Scientist: What is the target, and where does the binder sit?

Colleague: It is a MutT/nudix family protein. The site spans a sheet, nearby loops and a helical stretch offering both hydrophobic side chains and lysines.

Scientist: The target sequence is MGYVEDLRTLVGNQPFLLVRPSVAILNEKGQILLVKYQDQTWGIPGGLMELGETVEECIRREVKEEINIEIGSVQLFGVYSGEKLYTKLKNGHEYYNIIIGYLCTEYNGQLKPDGNEVIEAEFFDLNKIPEKTDPYIKQKLEQLGPKLQFILRASQ

The starting design, a 76-residue minibinder with two helices, is SEEEEEEMEEEIEEMMEEAERELDELMEEYEKLEEESGGGNDPETQRKLKRLAKLMALVFISIIGLLQQLWMLKRQ

In silico complex, binder last:
Amino acid sequence: MGYVEDLRTLVGNQPFLLVRPSVAILNEKGQILLVKYQDQTWGIPGGLMELGETVEECIRREVKEEINIEIGSVQLFGVYSGEKLYTKLKNGHEYYNIIIGYLCTEYNGQLKPDGNEVIEAEFFDLNKIPEKTDPYIKQKLEQLGPKLQFILRASQ
Amino acid sequence: SEEEEEEMEEEIEEMMEEAERELDELMEEYEKLEEESGGGNDPETQRKLKRLAKLMALVFISIIGLLQQLWMLKRQ
Repeated sequence: MGYVEDLRTLVGNQPFLLVRPSVAILNEKGQILLVKYQDQTWGIPGGLMELGETVEECIRREVKEEINIEIGSVQLFGVYSGEKLYTKLKNGHEYYNIIIGYLCTEYNGQLKPDGNEVIEAEFFDLNKIPEKTDPYIKQKLEQLGPKLQFILRASQ
Repeated sequence: SEEEEEEMEEEIEEMMEEAERELDELMEEYEKLEEESGGGNDPETQRKLKRLAKLMALVFISIIGLLQQLWMLKRQ
């Protein structure tokens, strides 16, 4: 039973804030870690924050629970929030997302999906994103590949 | 409704396109400065190049954040 579900039950359709930490995990070759969910689609690891944890603890918890790895240092690159992150679902539920993006290039352990929420986990070249990824997101990640390589070189 | 979801997705896509244009402009600025300075070895040029690299990284992360929000909408 999650904090977000409990809060929605208490407040009904009233809008509230959702905190969504996420982590782009890149290996030395610039490949991105994607996870495959029960609905057969791929995504970036992350999830909704729970009461009492820090943002970094949330990311570490989600990654450990879903794919059995421990990540090293994370670099906060941005907090994205505001009017543009407003969402209203078909059922009338409203919320504002706070997206907290981290980058991580250091991890330990063997990728082992939990078999419940996440059924596969794999590193992919940005130019070889799996077909069962939303077509627009796949195209965008593939277009970003050369740009990420440029940024990595420029940051050395 | 499908129409409302489609409109919201289009707004996020437009924001991503704007961020992509900004990233491209920063990359172009970086290349021009590097070329004009003959490789960028002086300390002031190096400072400017490092600032541009940081800005590029920040814009890249904002694109990842927008992709993540779009991902959430498509999974609903």

How much of this is measured?

Colleague: Nothing: the structures and binding outcomes are all predictions, with no affinity experiments behind them. Each mutant is compared with the incumbent, the best design so far.

Scientist: What do E4G, S62T and W71F do together?

Colleague: The modelled interaction gets stronger, and this mutant becomes the incumbent. On the binder's second helix, F71 keeps tryptophan's contacts with target G43, T133 and I137, loses W42, and adds L34, I44 and L141. Binder T62 reaches target F77, while G4 only grazes target K84. The smaller ring may fit that hydrophobic pocket better, but the pose shifts too, and no single swap can take the credit.

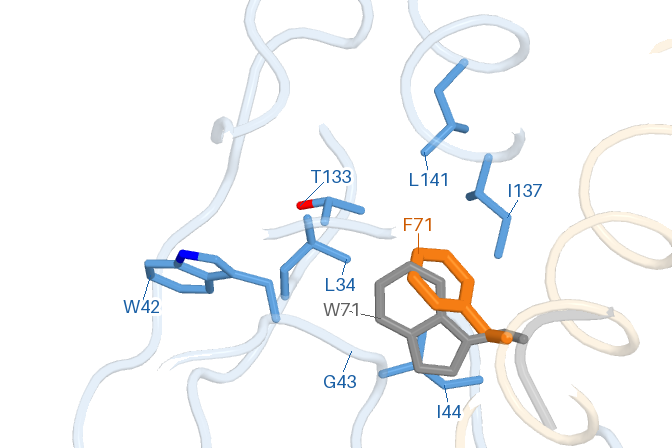
W71F among target L34, W42, I44, I137 and L141, with the old binder laid onto the new pose, the old side chain gray, the new orange and target residues blue. The close-ups each come from a single predicted structure, whose polar contacts are dashed; a bond that most other predictions lack is treated as absent in the text.

Scientist: What about E20D, E36D, Q68A and R75K?

Colleague: The ranking holds about level, so the incumbent stays. Binder A68 gives up glutamine's hydrogen bonds to target S22 and Y102 and touches F77 instead. Binder D20 moves its salt bridge from target K140 to K147, K75 keeps arginine's partners and adds target T41, and position 36 remains uninvolved. Losses and gains may cancel.

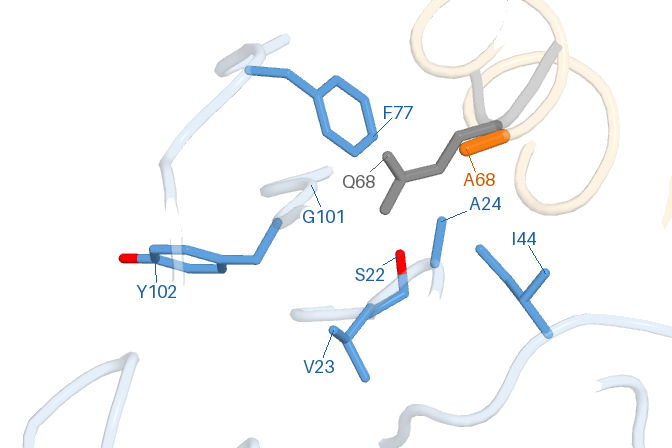
Q68A beside target S22, F77 and Y102.

Scientist: And A57I, on the second helix?

Colleague: It ranks about the same and is not kept. Alanine only brushes target I151, and isoleucine merely brushes I151 and S155, so the added bulk finds little to grip.

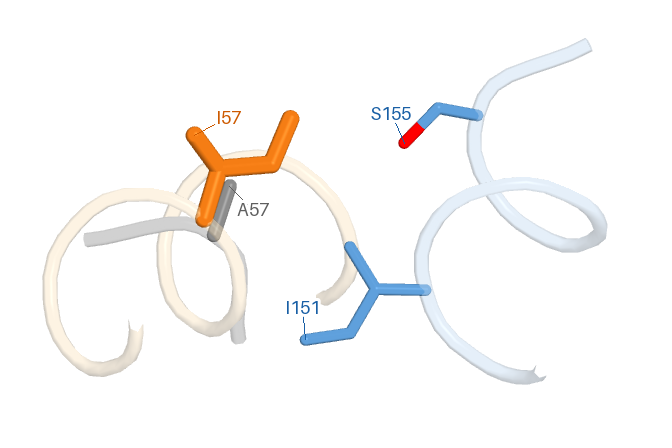
A57I near target I151 and S155.

Scientist: How about E20K, F60I, Q68K and L73I?

Colleague: That is a far poorer predicted binder, and it is dropped. No reliable pose emerges, so only the old contacts offer clues. Binder E20 pairs with target K140, which a lysine might repel. Q68K puts a charge against the sheet, F60I removes a ring from target L126, L144, L148 and I151, and L73I alters a contact with target L85. The blame cannot be divided.

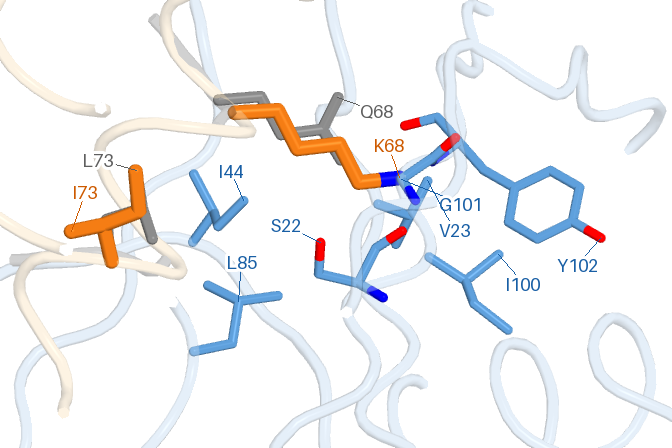
Q68K and L73I laid onto the earlier design's pose, near target S22, L85 and Y102.

Scientist: What does L23Y do on the first helix?

Colleague: The modelled interaction weakens, and leucine stays. Tyrosine retains the contacts with target K147 and I151 and adds a hydrogen bond to K147's backbone. However, binder D24 loses its salt bridge to that lysine, M27 stops touching it, and E20 no longer packs against target K140. The ring probably disturbs its neighbours.

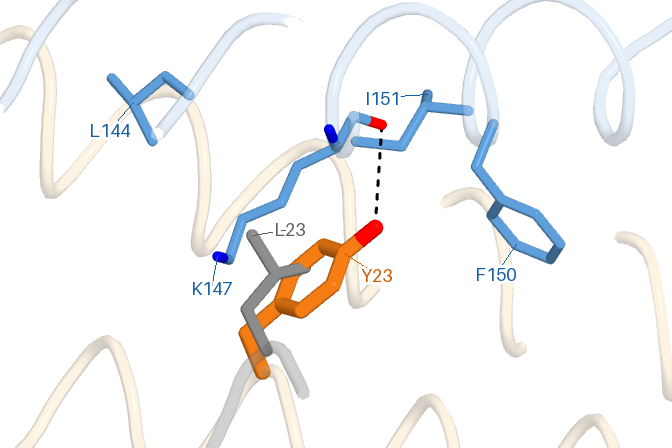
L23Y beside target K147 and I151.

Scientist: Suppose we combine L23F, L67A, L70F and F71L?

Colleague: The mutant ranks far lower and is discarded. Binder A67 and L71 each hold only target I137, where their predecessors also reached L141 and other neighbours. Binder F70 trades target Y136 for D134, while F23 keeps leucine's partners. An underfilled pocket is a plausible cause, though no swap is isolated.

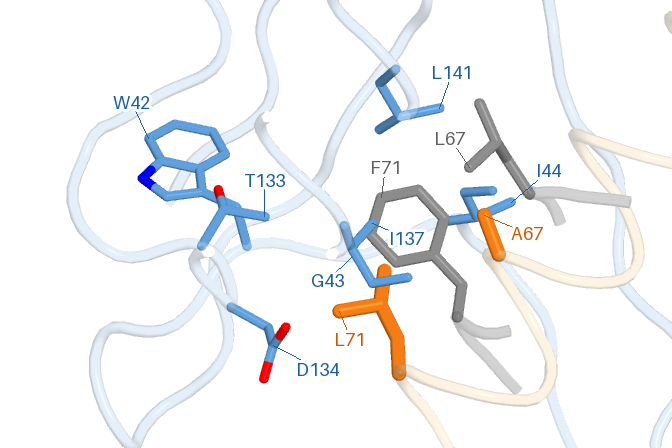
F71L and L67A near target I44, I137 and L141.

Scientist: And M16I, on the first helix?

Colleague: It is a better predicted binder and takes over as incumbent. Both side chains only skim target Y136 and K140, so the local contacts don't explain the gain. Elsewhere, binder L66 picks up target F77 and Q68 picks up target A24, perhaps through a subtle reseating.

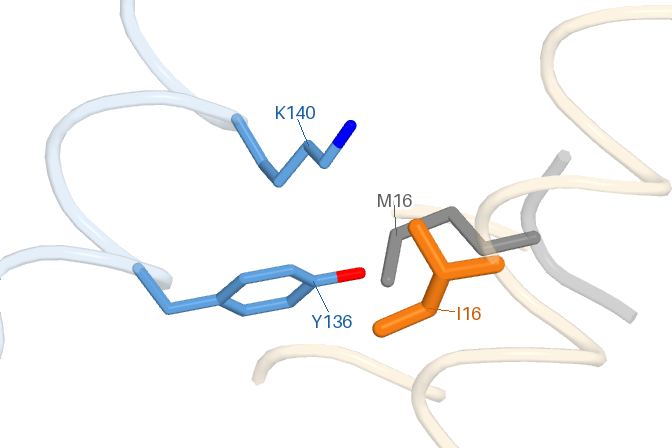
M16I beside target Y136 and K140.

Scientist: What comes of M15R, E20D, I61L and Q69I?

Colleague: The modelled interaction strengthens, and all four swaps carry forward. Binder I69 lies against target F77 as well as Y80, which glutamine already touched, and a hydrophobic side chain suits those rings. Binder D20 bridges both target K140 and K147, and E17 gains a salt bridge to K140. Binder R15 and L61 make only glancing contact. Better packing and charge pairing could both contribute.

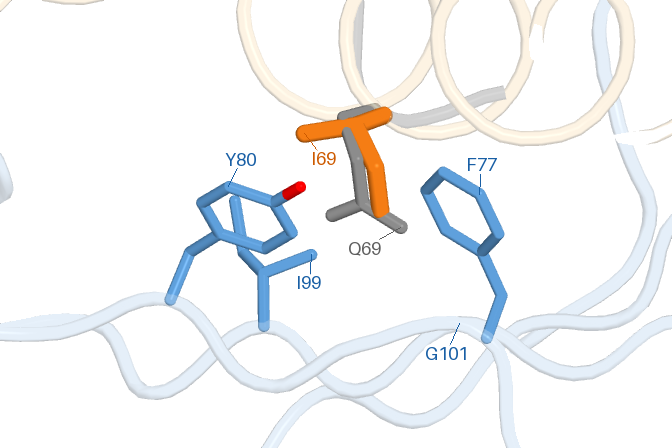
Q69I beside target F77 and Y80.

Scientist: How does F60L fare?

Colleague: Its rank is essentially unchanged, so phenylalanine stays. Leucine loses target L126 but keeps L144, L148 and I151. This second-helix position seems to need hydrophobic contact more than a ring.

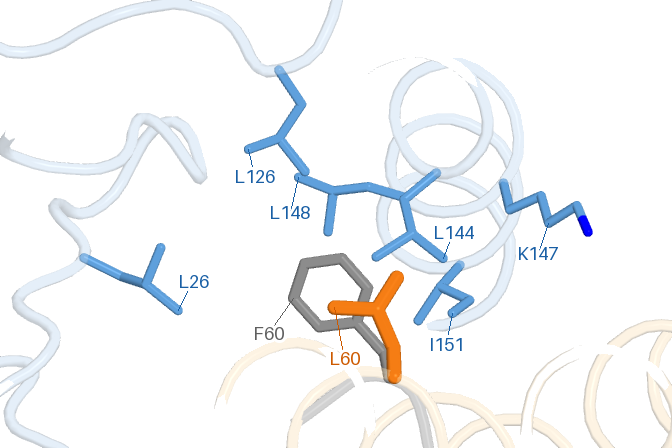
F60L among target L126, L144, L148 and I151.

Scientist: What about reversing a charge with E5R?

Colleague: Predicted binding stays about even, and the incumbent stands. Early in the first helix, either residue hydrogen-bonds to target T87 and pairs backbone to backbone with target K84. That backbone bond needs no particular side chain, which may explain the tolerance.

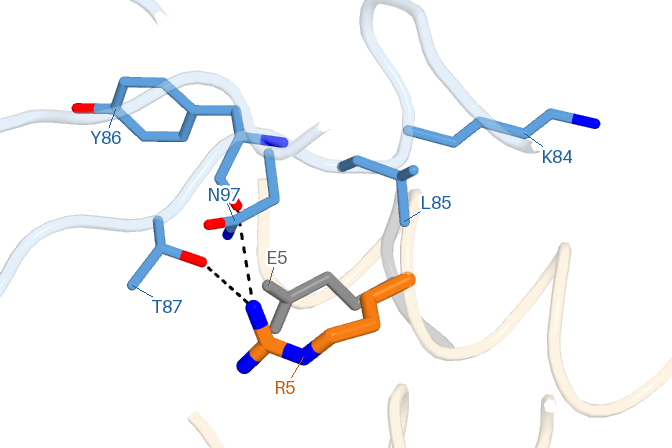
E5R near target K84 and T87.

Scientist: And E10R, on the same helix?

Colleague: It ranks alongside the incumbent without replacing it. Neither side chain has a lasting target contact, so the charge here probably matters little.

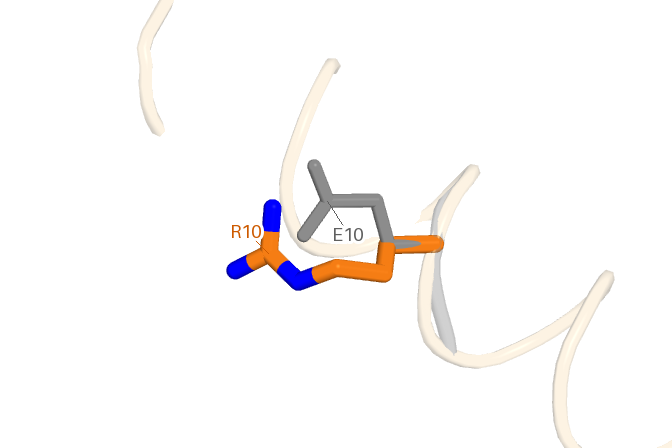
E10R, with no target residue close enough to draw.

Scientist: What happens with M8L, E36D and N41Y?

Colleague: The modelled interaction is about as strong, and none is adopted. Binder L8 keeps methionine's contact with target K84 and adds L85, while binder S1 and E7 lose packing nearby. Binder positions 36 and 41, the latter in the connecting loop, stay clear of the target.

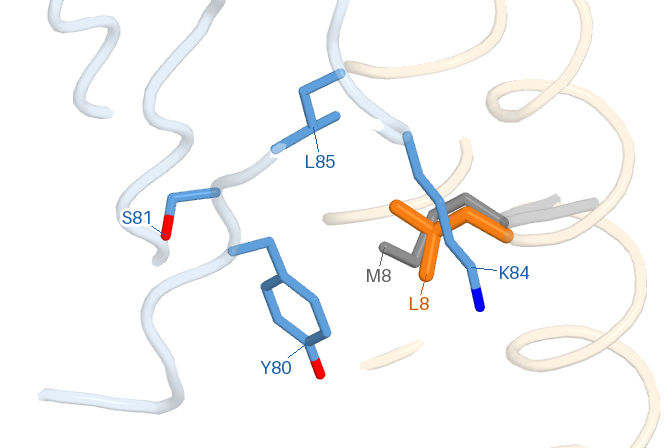
M8L beside target K84 and L85.

Scientist: What does Q68P do within the second helix?

Colleague: It leaves the ranking much as it is, and glutamine stays. Proline loses the hydrogen bonds to target S22 and the V23 and Y102 backbones, and nestles against S22, A24 and I44. Packing may compensate, although proline usually strains a helix.

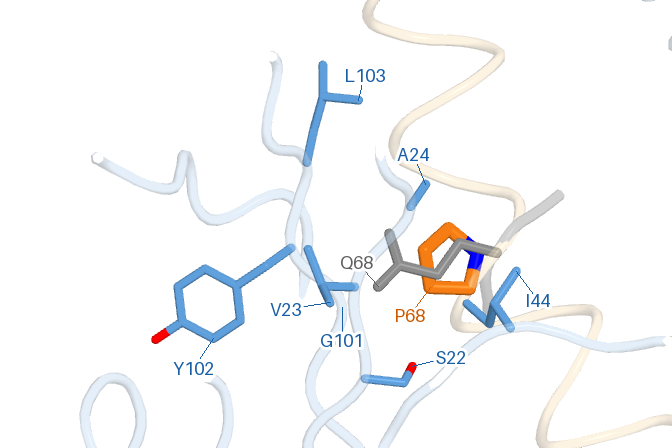
Q68P near target S22, A24, I44 and Y102.

Scientist: And Q68P together with M8L and A57T?

Colleague: This is a comparable predicted binder, so the incumbent remains. Binder P68 again exchanges hydrogen bonds for packing, now including target V23. Binder L8 moves from target K84 to Y80 and L85, and T57 just grazes target I151 and S155.

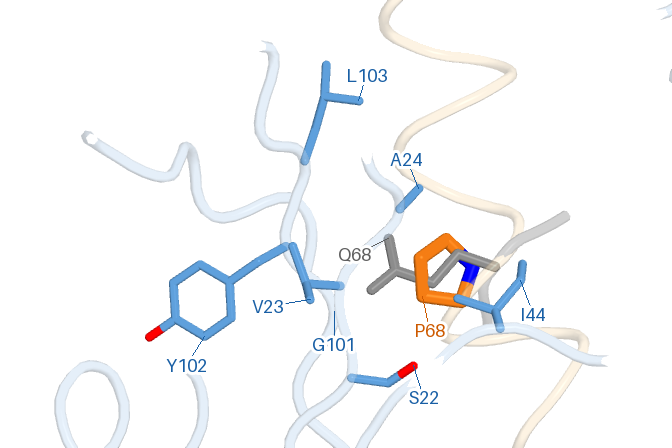
Q68P near target S22, V23, A24 and I44.

Scientist: How do E11A, E13D, L23R and L70H fare?

Colleague: The modelled interaction gets much weaker, and the mutant is set aside. Binder A11 loses the salt bridge to target K84. Binder R23 brings positive charge close to target K147, and the bridges from binder D20 to K147 and E17 to K140 vanish. Binder D13 still contacts target Y136, as does H70, which is more polar than leucine against target I137. Disrupted charge pairing is a likely contributor, but the swaps are not separated.

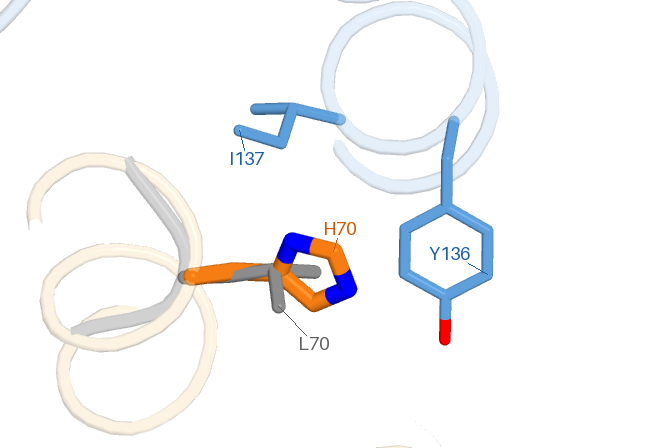
L70H beside target Y136 and I137.

Scientist: What about K48E, A57T and Q68P?

Colleague: The rank barely moves, and nothing carries forward. Binder position 48 has no stable target contact with either charge, T57 remains marginal, and P68 again packs against the sheet in place of glutamine's hydrogen bonds.

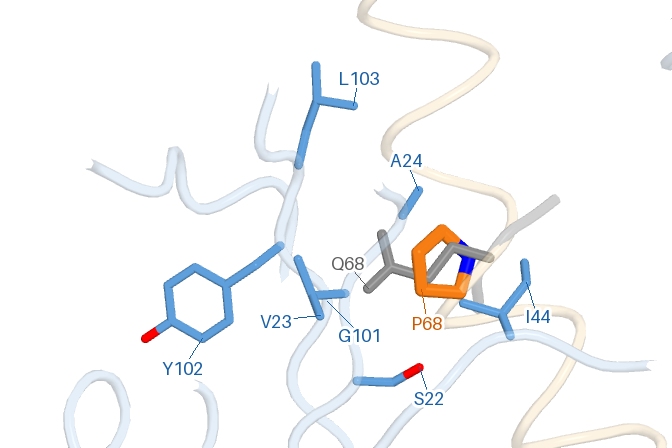
Q68P with target S22, V23, A24 and I44.

Scientist: And T45V, A53V and Q68P?

Colleague: Predicted binding is similar, leaving the incumbent in place. Binder position 45 stays off the target, V53 adds target S155 to alanine's contact with A154, and P68 makes its familiar trade.

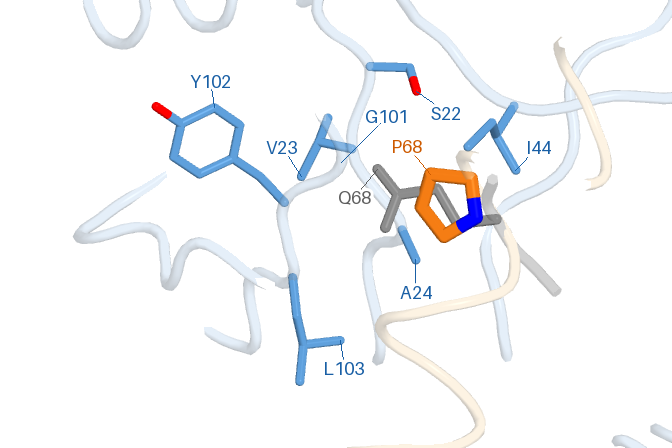
Q68P beside target S22, A24 and I44.

Scientist: What does A53V do alone?

Colleague: It ranks about equally and is not retained. Valine again reaches target S155 as well as A154, so this edge of the site apparently has room but offers little reward.

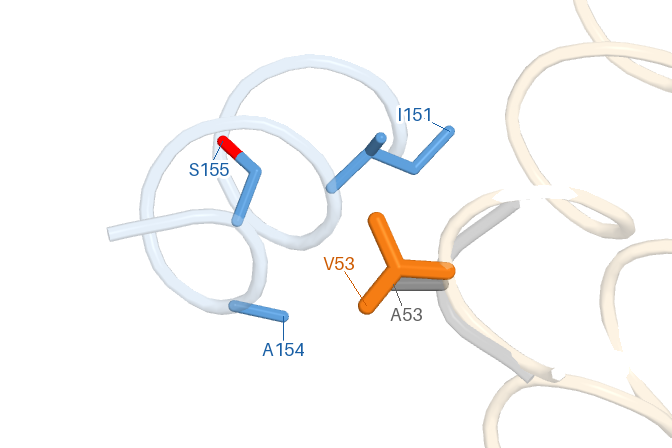
A53V near target A154 and S155.

Scientist: Which design is best overall?

Colleague: The incumbent carrying E4G, M15R, M16I, E20D, I61L, S62T, Q69I and W71F. It ranks far higher than the start, with a confidently predicted interface.

Its sequence is SEEGEEEMEEEIEERIEEADRELDELMEEYEKLEEESGGGNDPETQRKLKRLAKLMALVFLTIIGLLQILFMLKRQ

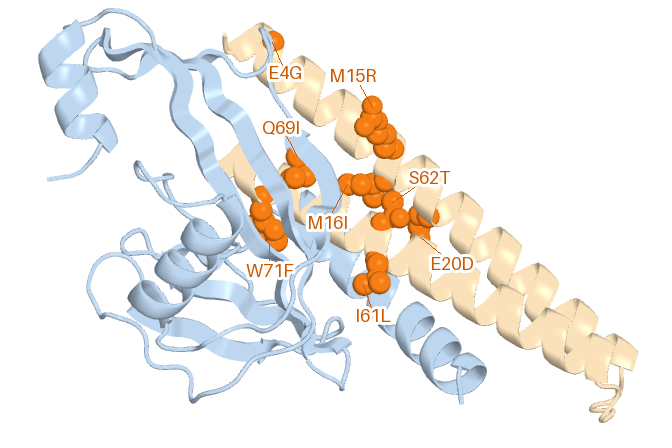
The final complex, with the target pale blue, the binder pale orange and side chains that differ from the start as orange spheres.

Scientist: So what does this target want from a binder?

Colleague: The predictions favor a hydrophobic face on the binder's second helix: phenylalanine at 71 against target L34, I44 and I137, leucines at 67 and 70 around target I137, isoleucine at 69 on target F77 and Y80, and phenylalanine or leucine at 60 against target L144, L148 and I151. On the first helix they favor isoleucine at 16, leucine at 23, and acids at 11, 17, 20 and 24 facing target K84, K140 and K147. Binder position 68 tolerates losing its hydrogen bonds, and 5, 10, 53 and 57 accept the swaps tried.

They argue against a bulky ring at binder position 23. Less certainly, because those swaps come in groups, they also argue against shrinking 67 and 71, making 70 polar, or placing positive charge beside the target's lysines.